# Side-chain preferences of a helical minibinder against a bacterial LTD domain

A lone arginine projects from a strand of the target site, in a surface otherwise rich in threonine, alanine and other uncharged residues. The target is a bacterial LTD domain-containing protein, possibly a single domain of it, and the binder is a 94-residue minibinder that meets its strands and loops with two helices. All structures and effects described here are predicted by a model, and none has been checked by experiment.

Target sequence: MKTKVIGSEAACGTSTTNGSNFGSTVVRLYNSGATDRVVSVETAANVLIGTFTLKAGTVEFVDKTASDEVFAAHAEVLGVGVATTT

Starting binder sequence: SLKEKIRKLKASIKDNATDFQNITKELKQLQQQAAQNPTATTTTTTTKITTATPFRRAIQELIRKDLTELRGLEKQAGEGPDEEEEEIEKILNS

Structure prediction before any mutation:
């Protein structure tokens, strides 16, 4: 999978009710800290899609609808919208 | 160093324990609200409870994993658990 970065990397929302969607259907998440963090993905209406642990210093790509939001407990989890190429 | 790993892990556990306490408080408030006014409970309130419950559990599991790792490191350093670690375990079980 190749990725096109769409926008500037920014901290995820830090509340289960105040997340970030990054305006994209794929988000690249990076845990810039030294602490493993739980990340939550939910719809814009706050319906849970899922959770996972993002290990310190690692990157994960999350597939979602453009309006789905990503939350993390700490601003050290950074996100940026990306697009996949075929 | 072993001492530095212990210090960093303690800091991480404390950070996540604070988040656990905050989400636990919010969840209890939502559950109390729903229980007191079941016919007036909105879809938003029910959705918040449904979303927060697994998030709280995921943080709890992460903290428990980290506490287990910390105890291993403390044994290697010849140290025992401190009072803060014991308090955090009580928080997790509340």
């Amino acid at each position: 999978m190749k990725t096109k970065v769409i926008g500037s990397e920014a901290a995820c929302g830090t509340s289960t009710t105040n997340g970030s969607n990054f305006g994209s259907t794929v988000v690249r998440l990076y845990n810039s800290g030294a602490t493993d963090r739980v990340v939550s993905v939910e719809t814009a209406a706050n319906v849970l899609i899922g959770t996972f642990t993002l290990k310190a210093g690692t990157v994960e790509f999350v597939d979602k609808t453009a309006s789905d939001e990503v939350f993390a407990a700490h601003a050290e989890v950074l996100g940026v919208g990306v697009a996949t190429t075929t | 160093s072993l001492k530095e790993k212990i210090r960093k892990l303690k800091a991480s556990i404390k950070d996540n324990a604070t988040d656990f306490q905050n989400i636990t408080k919010e969840l209890k408030q939502l559950q109390q609200q729903a229980a007191q006014n079941p016919t007036a409970t909105t879809t938003t309130t029910t959705t918040k409870i449904t979303t927060a419950t697994p998030f709280r559990r995921a943080i709890q599991e992460l903290i428990r994993k980290d506490l287990t790792e910390l105890r291993g490191l403390e044994k290697q350093a010849g140290e025992g658990p401190d009072e803060e670690e014991e308090e955090i375990e009580k928080i997790l079980n509340s």

Each mutant is made from, and compared with, the best design so far, called the reference. Substitutions always refer to the binder.

(1) S12H is predicted to bind worse than the starting design. In helix 1, the binder's S12 rests against target T35 and hydrogen-bonds to it. With histidine, no reliable bound arrangement emerges, so the new contacts are unknown; the ring may be too bulky for this spot. Serine stays.

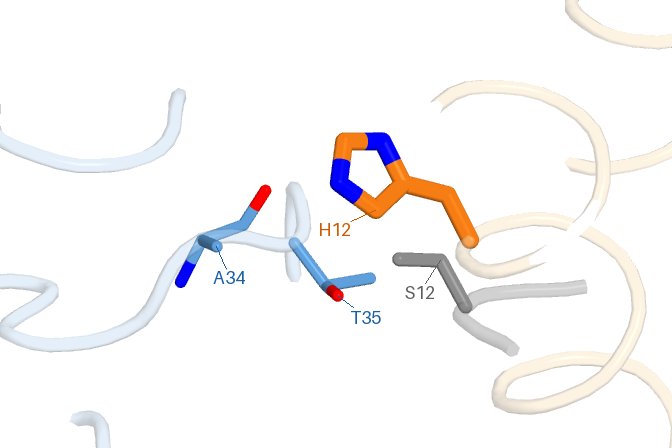
Binder substitution S12H beside target A34 and T35, with the old side chain in gray, the new one in orange and target residues in blue. Only one of the repeated predictions is pictured each time, with dashes for its possible hydrogen bonds; the text follows the consensus of the predictions, so the two can differ.

(2) F55V gives a large predicted gain and becomes the reference. The phenylalanine in helix 2 lies across target T16, V38 and S40, whereas valine meets the hydrophobic L48 and F71. Binder T51 also gains contact with target T16, while binder D15 comes near the like-charged target E76. The smaller side chain plausibly lets the helix settle more snugly, outweighing any repulsion.

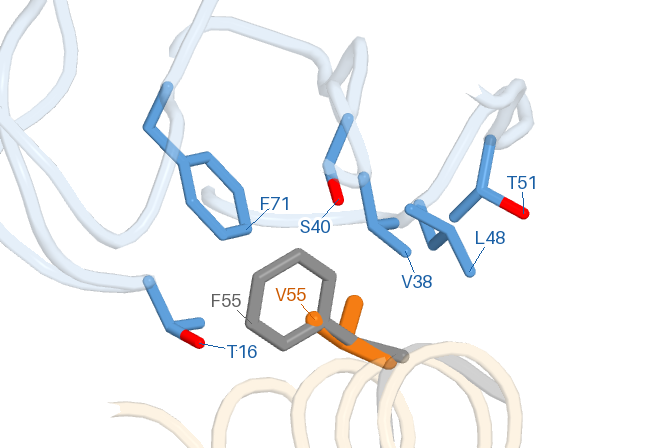
F55V among target T16, V38, S40, L48, T51 and F71.

(3) With S12D, computed binding goes down. In this reference, serine hydrogen-bonds to both target T35 and the backbone of A34. Aspartate keeps the T35 interactions but loses the backbone bond, perhaps because a carboxylate cannot donate a hydrogen as a hydroxyl does. Binder D15 no longer sits near target E76, but this apparently does not compensate.

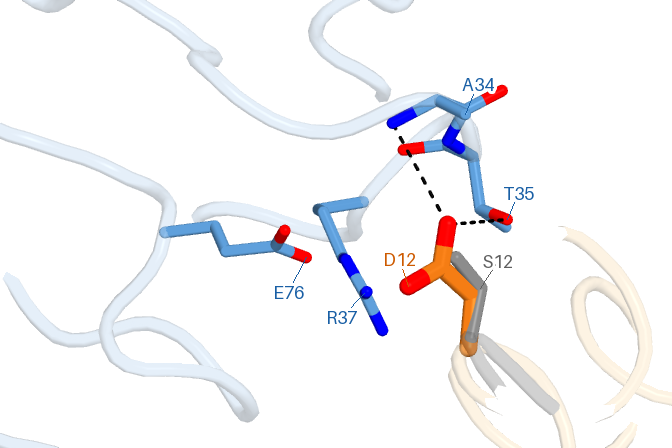
S12D with target A34, T35, R37 and E76, the old binder superimposed on the new pose.

(4) P54V leaves computed binding about the same and is not retained. Proline and valine both lean on target L48 from helix 2. Binder D15 gains a hydrogen bond to target T35, while binder V55 loses touch with L48, and these shifts may offset each other.

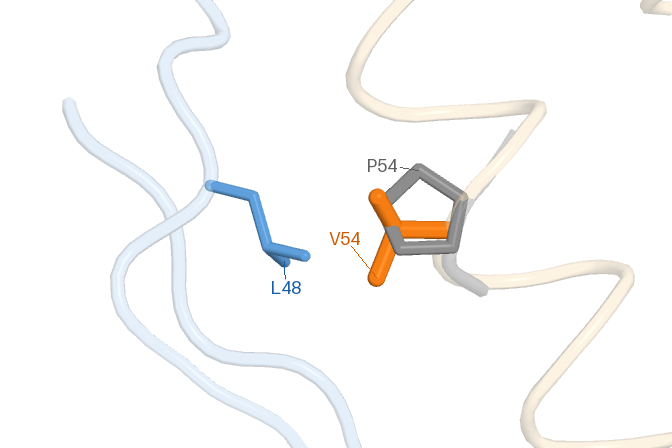
P54V next to target L48.

(5) V55T underperforms in silico. Threonine resembles valine in shape but replaces a methyl group with a hydroxyl. It keeps contact with target F71 and hydrogen-bonds to S40, yet gives up L48. Although binder T51 now also reaches F71, the polar bond seems a poor exchange for hydrophobic packing.

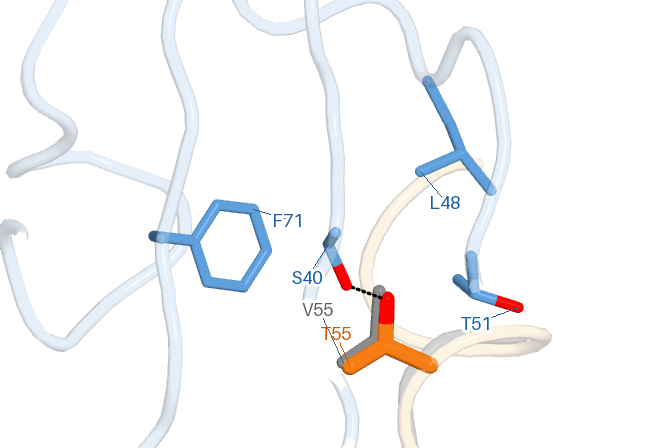
V55T with target S40, L48, T51 and F71.

(6) D19G is predicted to bind more tightly and is carried forward. The aspartate in helix 1 forms a salt bridge with target R37 and lies against A73, whereas glycine only grazes A73. Binder N16 picks up a hydrogen bond to R37, which may partly replace the bridge, but the contacts do not fully explain the gain.

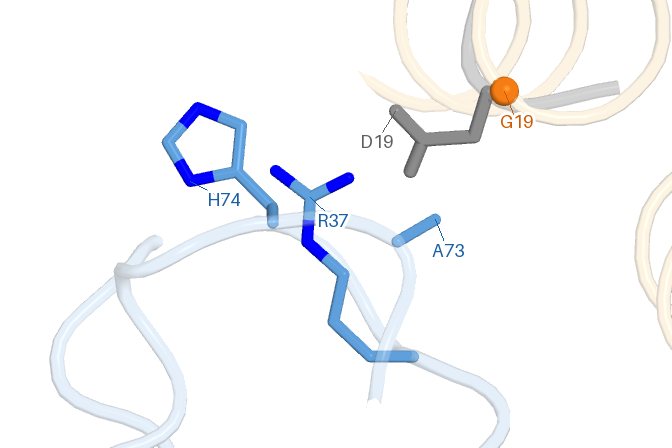
D19G near target R37, A73 and H74.

(7) K48R brings a predicted loss. The lysine in helix 2 touches target T17 and N46, while arginine keeps only T17. Since the charge is unchanged, the likelier cause is shape, with the broad guanidinium group fitting less well between these loops.

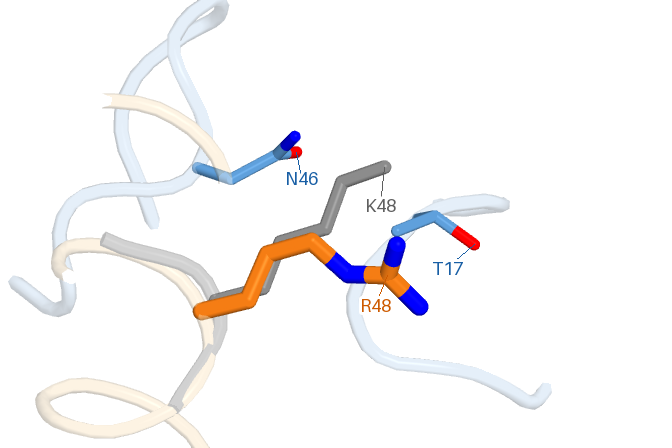
K48R with target T17 and N46.

(8) S12T is predicted to bind far worse. Threonine still touches target T35 but makes neither the hydrogen bond to it nor the one to the A34 backbone. On the other helix, binder L62 loses contact with target R37 and V38. A hydroxyl alone appears insufficient: the added methyl group may misorient it and shift the binder.

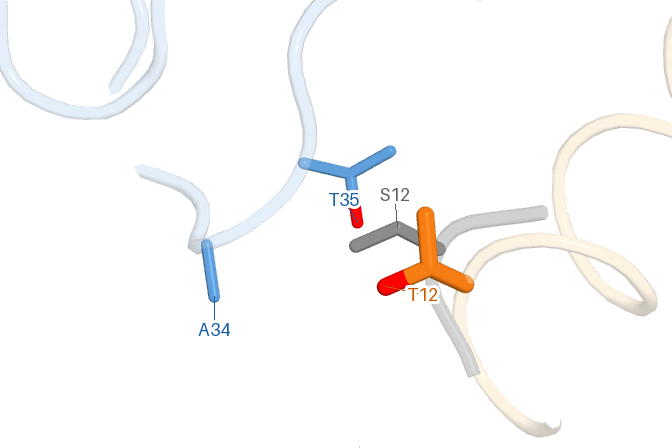
S12T beside target A34 and T35.

(9) Computed binding drops sharply with V55F, which restores the starting residue. The ring reaches target V38, S40, F71 and A73 but leaves L48. Binder T51 also parts from target T16, and binder L62 from target R37. As mutant 2 suggests, a large side chain here may prop the helix away from its other partners.

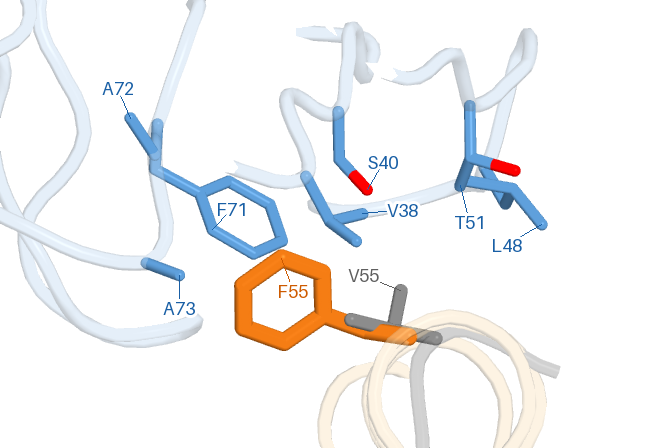
V55F among target V38, S40, L48, F71 and A73.

(10) N16Y, E26G and A58T together produce a large predicted loss. In the reference, binder N16 hydrogen-bonds to target R37 and the D36 backbone, binder E26 brushes target T16 and T17, and binder A58 sits against target V38. The mutant cannot be placed on the target with confidence, and the loss cannot be assigned to any one substitution.

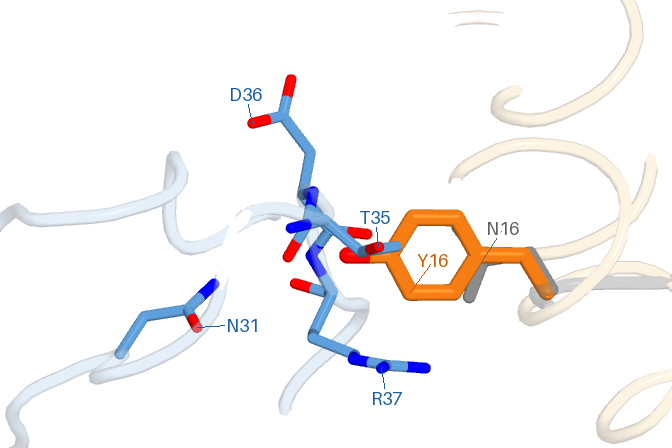
N16Y with target N31, T35, D36 and R37, the mutant superimposed on the earlier design's pose.

(11) L62F is predicted to bind much more weakly. The leucine in helix 2 nestles among target D36, R37, V38 and T53. The model finds no dependable complex for the phenylalanine mutant, so it is only an inference that a rigid, larger ring cannot occupy the same space.

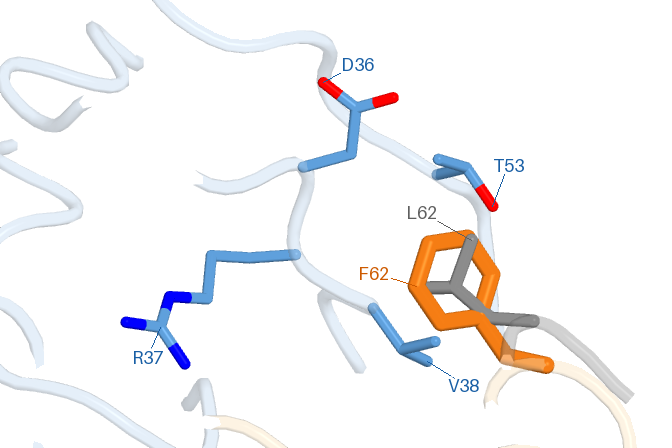
L62F with target D36, R37, V38 and T53.

(12) S12D, now made in the reference carrying G19, again underperforms in silico. Aspartate preserves the interactions with target T35 and forfeits the bond to the A34 backbone. Binder K8 bonds to that backbone instead, while binder L62 loses target R37. Supplying the bond from elsewhere does not appear to make up for the serine.

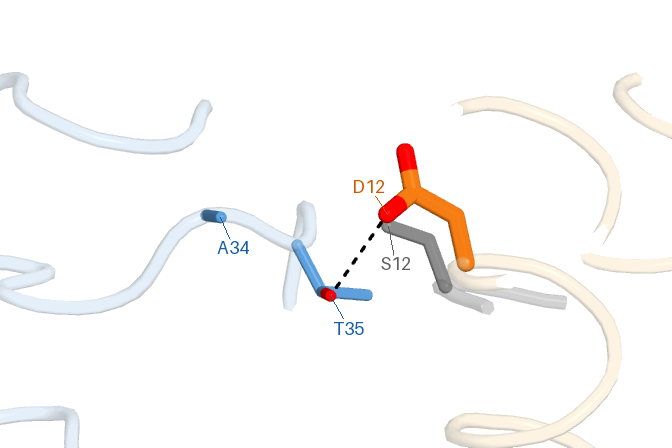
S12D beside target A34 and T35.

(13) A58L lowers computed binding. Alanine in helix 2 touches target V38, and leucine extends this to target T51 and F52, while binder E26 gains a hydrogen bond to target T16. However, binder L62, a helical turn away, loses target R37 and V38. The extra bulk seems to win contacts at its neighbor's expense.

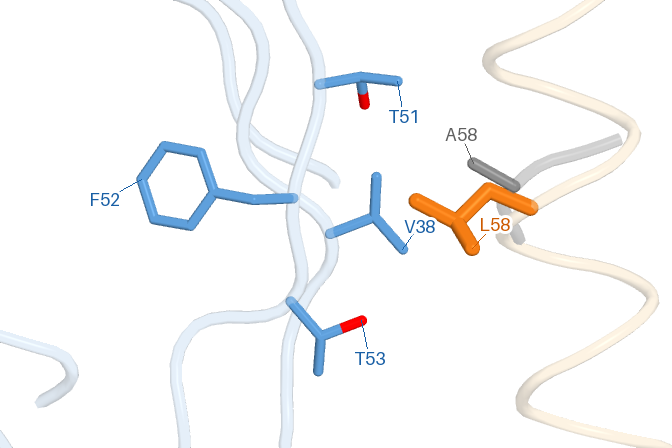
A58L among target V38, T51, F52 and T53.

(14) T47V makes no appreciable difference to predicted binding, and the reference stands. Either side chain in helix 2 lies against target N46 and V47. Their shapes are similar, which suggests that the threonine hydroxyl contributes little here.

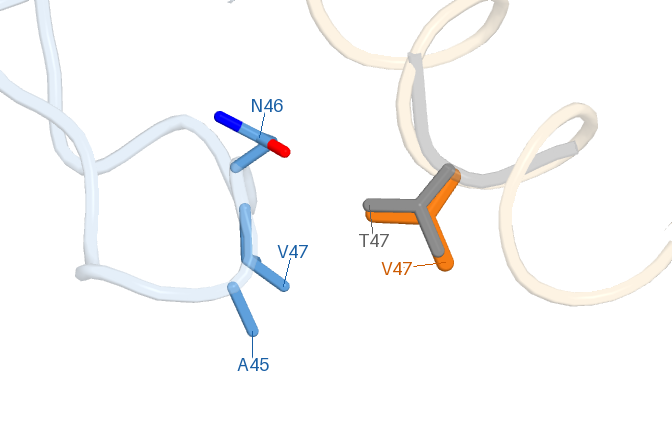
Binder T47V beside target A45, N46 and V47.

(15) N16Q outperforms the reference in silico and replaces it. Glutamine, longer by a methylene group, keeps the hydrogen bond to the target D36 backbone and trades the bond to R37 for packing against T35. Binder E26 and K48 both come to rest on target T16, and E26 bonds to its backbone. The benefit may therefore be spread across both target loops.

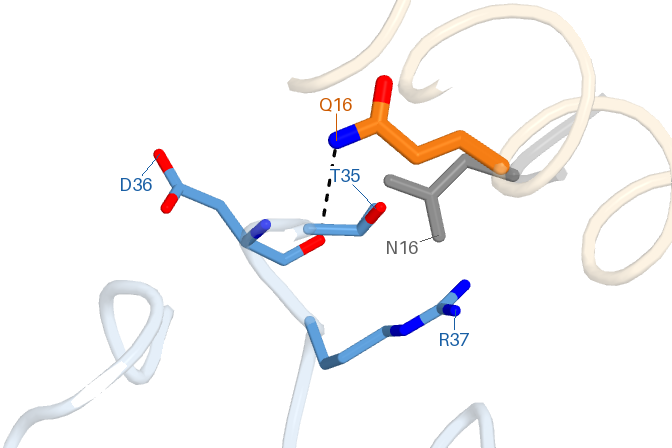
N16Q with target T35, D36 and R37.

(16) V55I is predicted to bind worse. Isoleucine retains target L48 and F71 and adds T16 and S40. New contacts also join binder I23, E26 and T51 to target T16, S15 and E42, respectively. Against this, binder T47 loses target N46, and binder K48 and T51 lose target T16. Even one extra carbon may be enough to disturb the seating of helix 2.

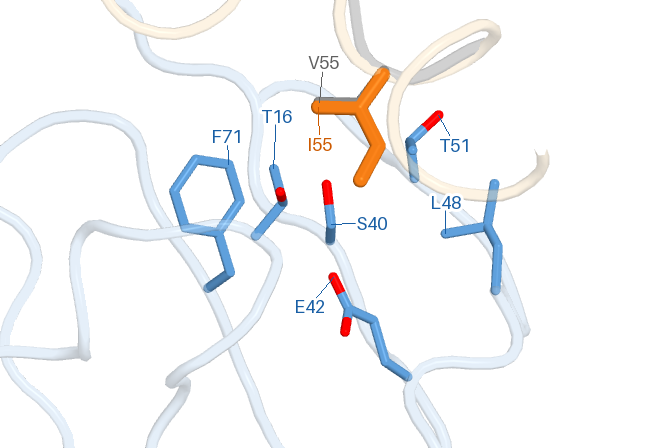
V55I among target T16, S40, E42, L48, T51 and F71.

(17) V55S results in a predicted loss. Like threonine, serine hydrogen-bonds to target S40 and touches F71 but lacks the L48 contact, and binder T51 again reaches F71. Smallness alone appears insufficient, since both polar replacements fall short of valine.

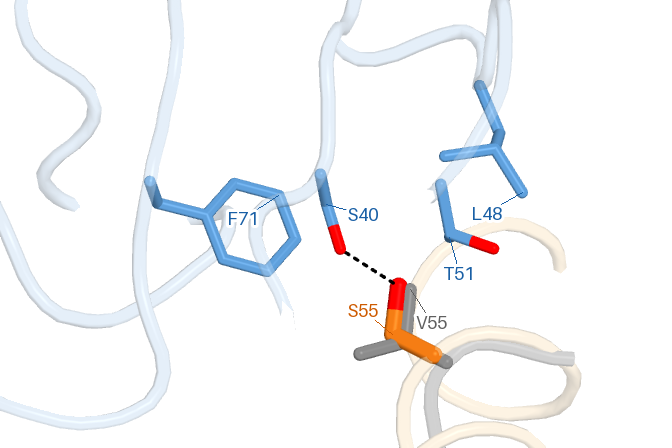
V55S with target S40, L48, T51 and F71.

(18) With K14R, G19D and P54Q combined, computed binding goes up, and all three are kept. Neither lysine nor arginine at binder position 14 contacts the target consistently. The restored D19 forms a salt bridge with target R37 and lies against R37 and A73, while Q54 touches target L48 as proline does. Binder D15 gains packing and a hydrogen bond with target T35, and binder E26 reaches target S15. Binder S12 loses its bond to T35, and binder K48 and A58 leave target T16 and V38, respectively. No substitution can be credited alone, particularly as removing D19 is favorable in mutant 6.

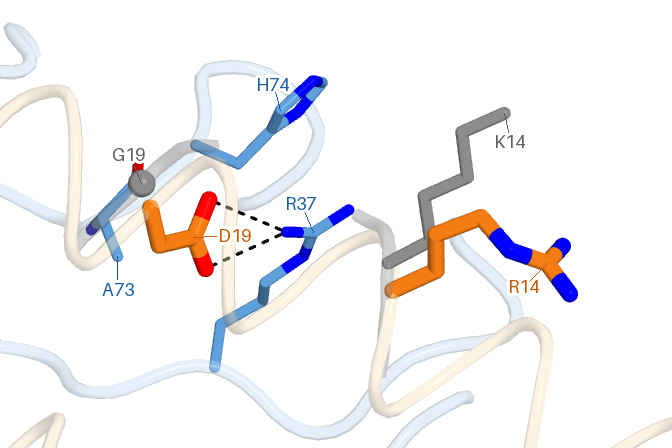
G19D and K14R, with target R37, A73 and H74.

The best design overall is mutant 18, which differs from the start by K14R, N16Q, P54Q and F55V. It is predicted to bind far better than the starting design, and its interface is modelled with confidence.

Final binder sequence: SLKEKIRKLKASIRDQATDFQNITKELKQLQQQAAQNPTATTTTTTTKITTATQVRRAIQELIRKDLTELRGLEKQAGEGPDEEEEEIEKILNS

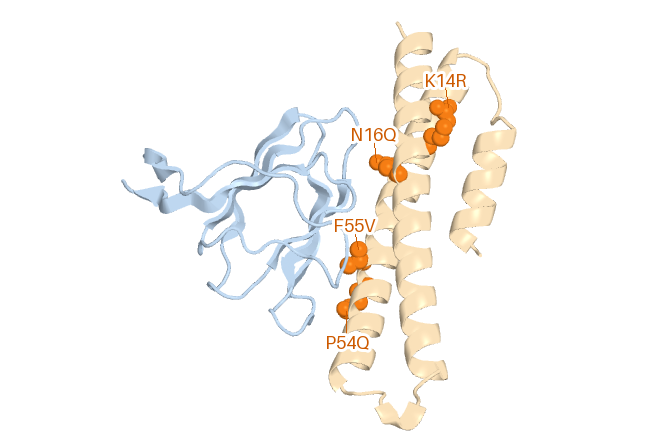
The whole final complex, with the target in pale blue, the binder in pale orange and the side chains that differ from the start as orange spheres.

Against this target, the predictions favor closely sized nonpolar side chains along binder helix 2. Valine suits position 55, facing target L48 and F71, where both larger and more polar residues do worse. Alanine is preferred to leucine at 58, and leucine to phenylalanine at 62, against target D36, V38 and T53. Lysine is preferred to arginine at 48, between target T17 and N46, while positions 47 and 54 tolerate the changes tried.

Along helix 1, the predictions favor polar side chains that reach the target backbone: serine at 12 for A34 and glutamine at 16 for D36. Binder D15 and D19 pair with target R37, although the value of D19 is unresolved, and binder E26 engages target S15 and T16. The changes to avoid are added bulk at 12, 55, 58 or 62 and a hydroxyl at 55. New contacts often fail to improve predicted binding when existing ones are lost in exchange.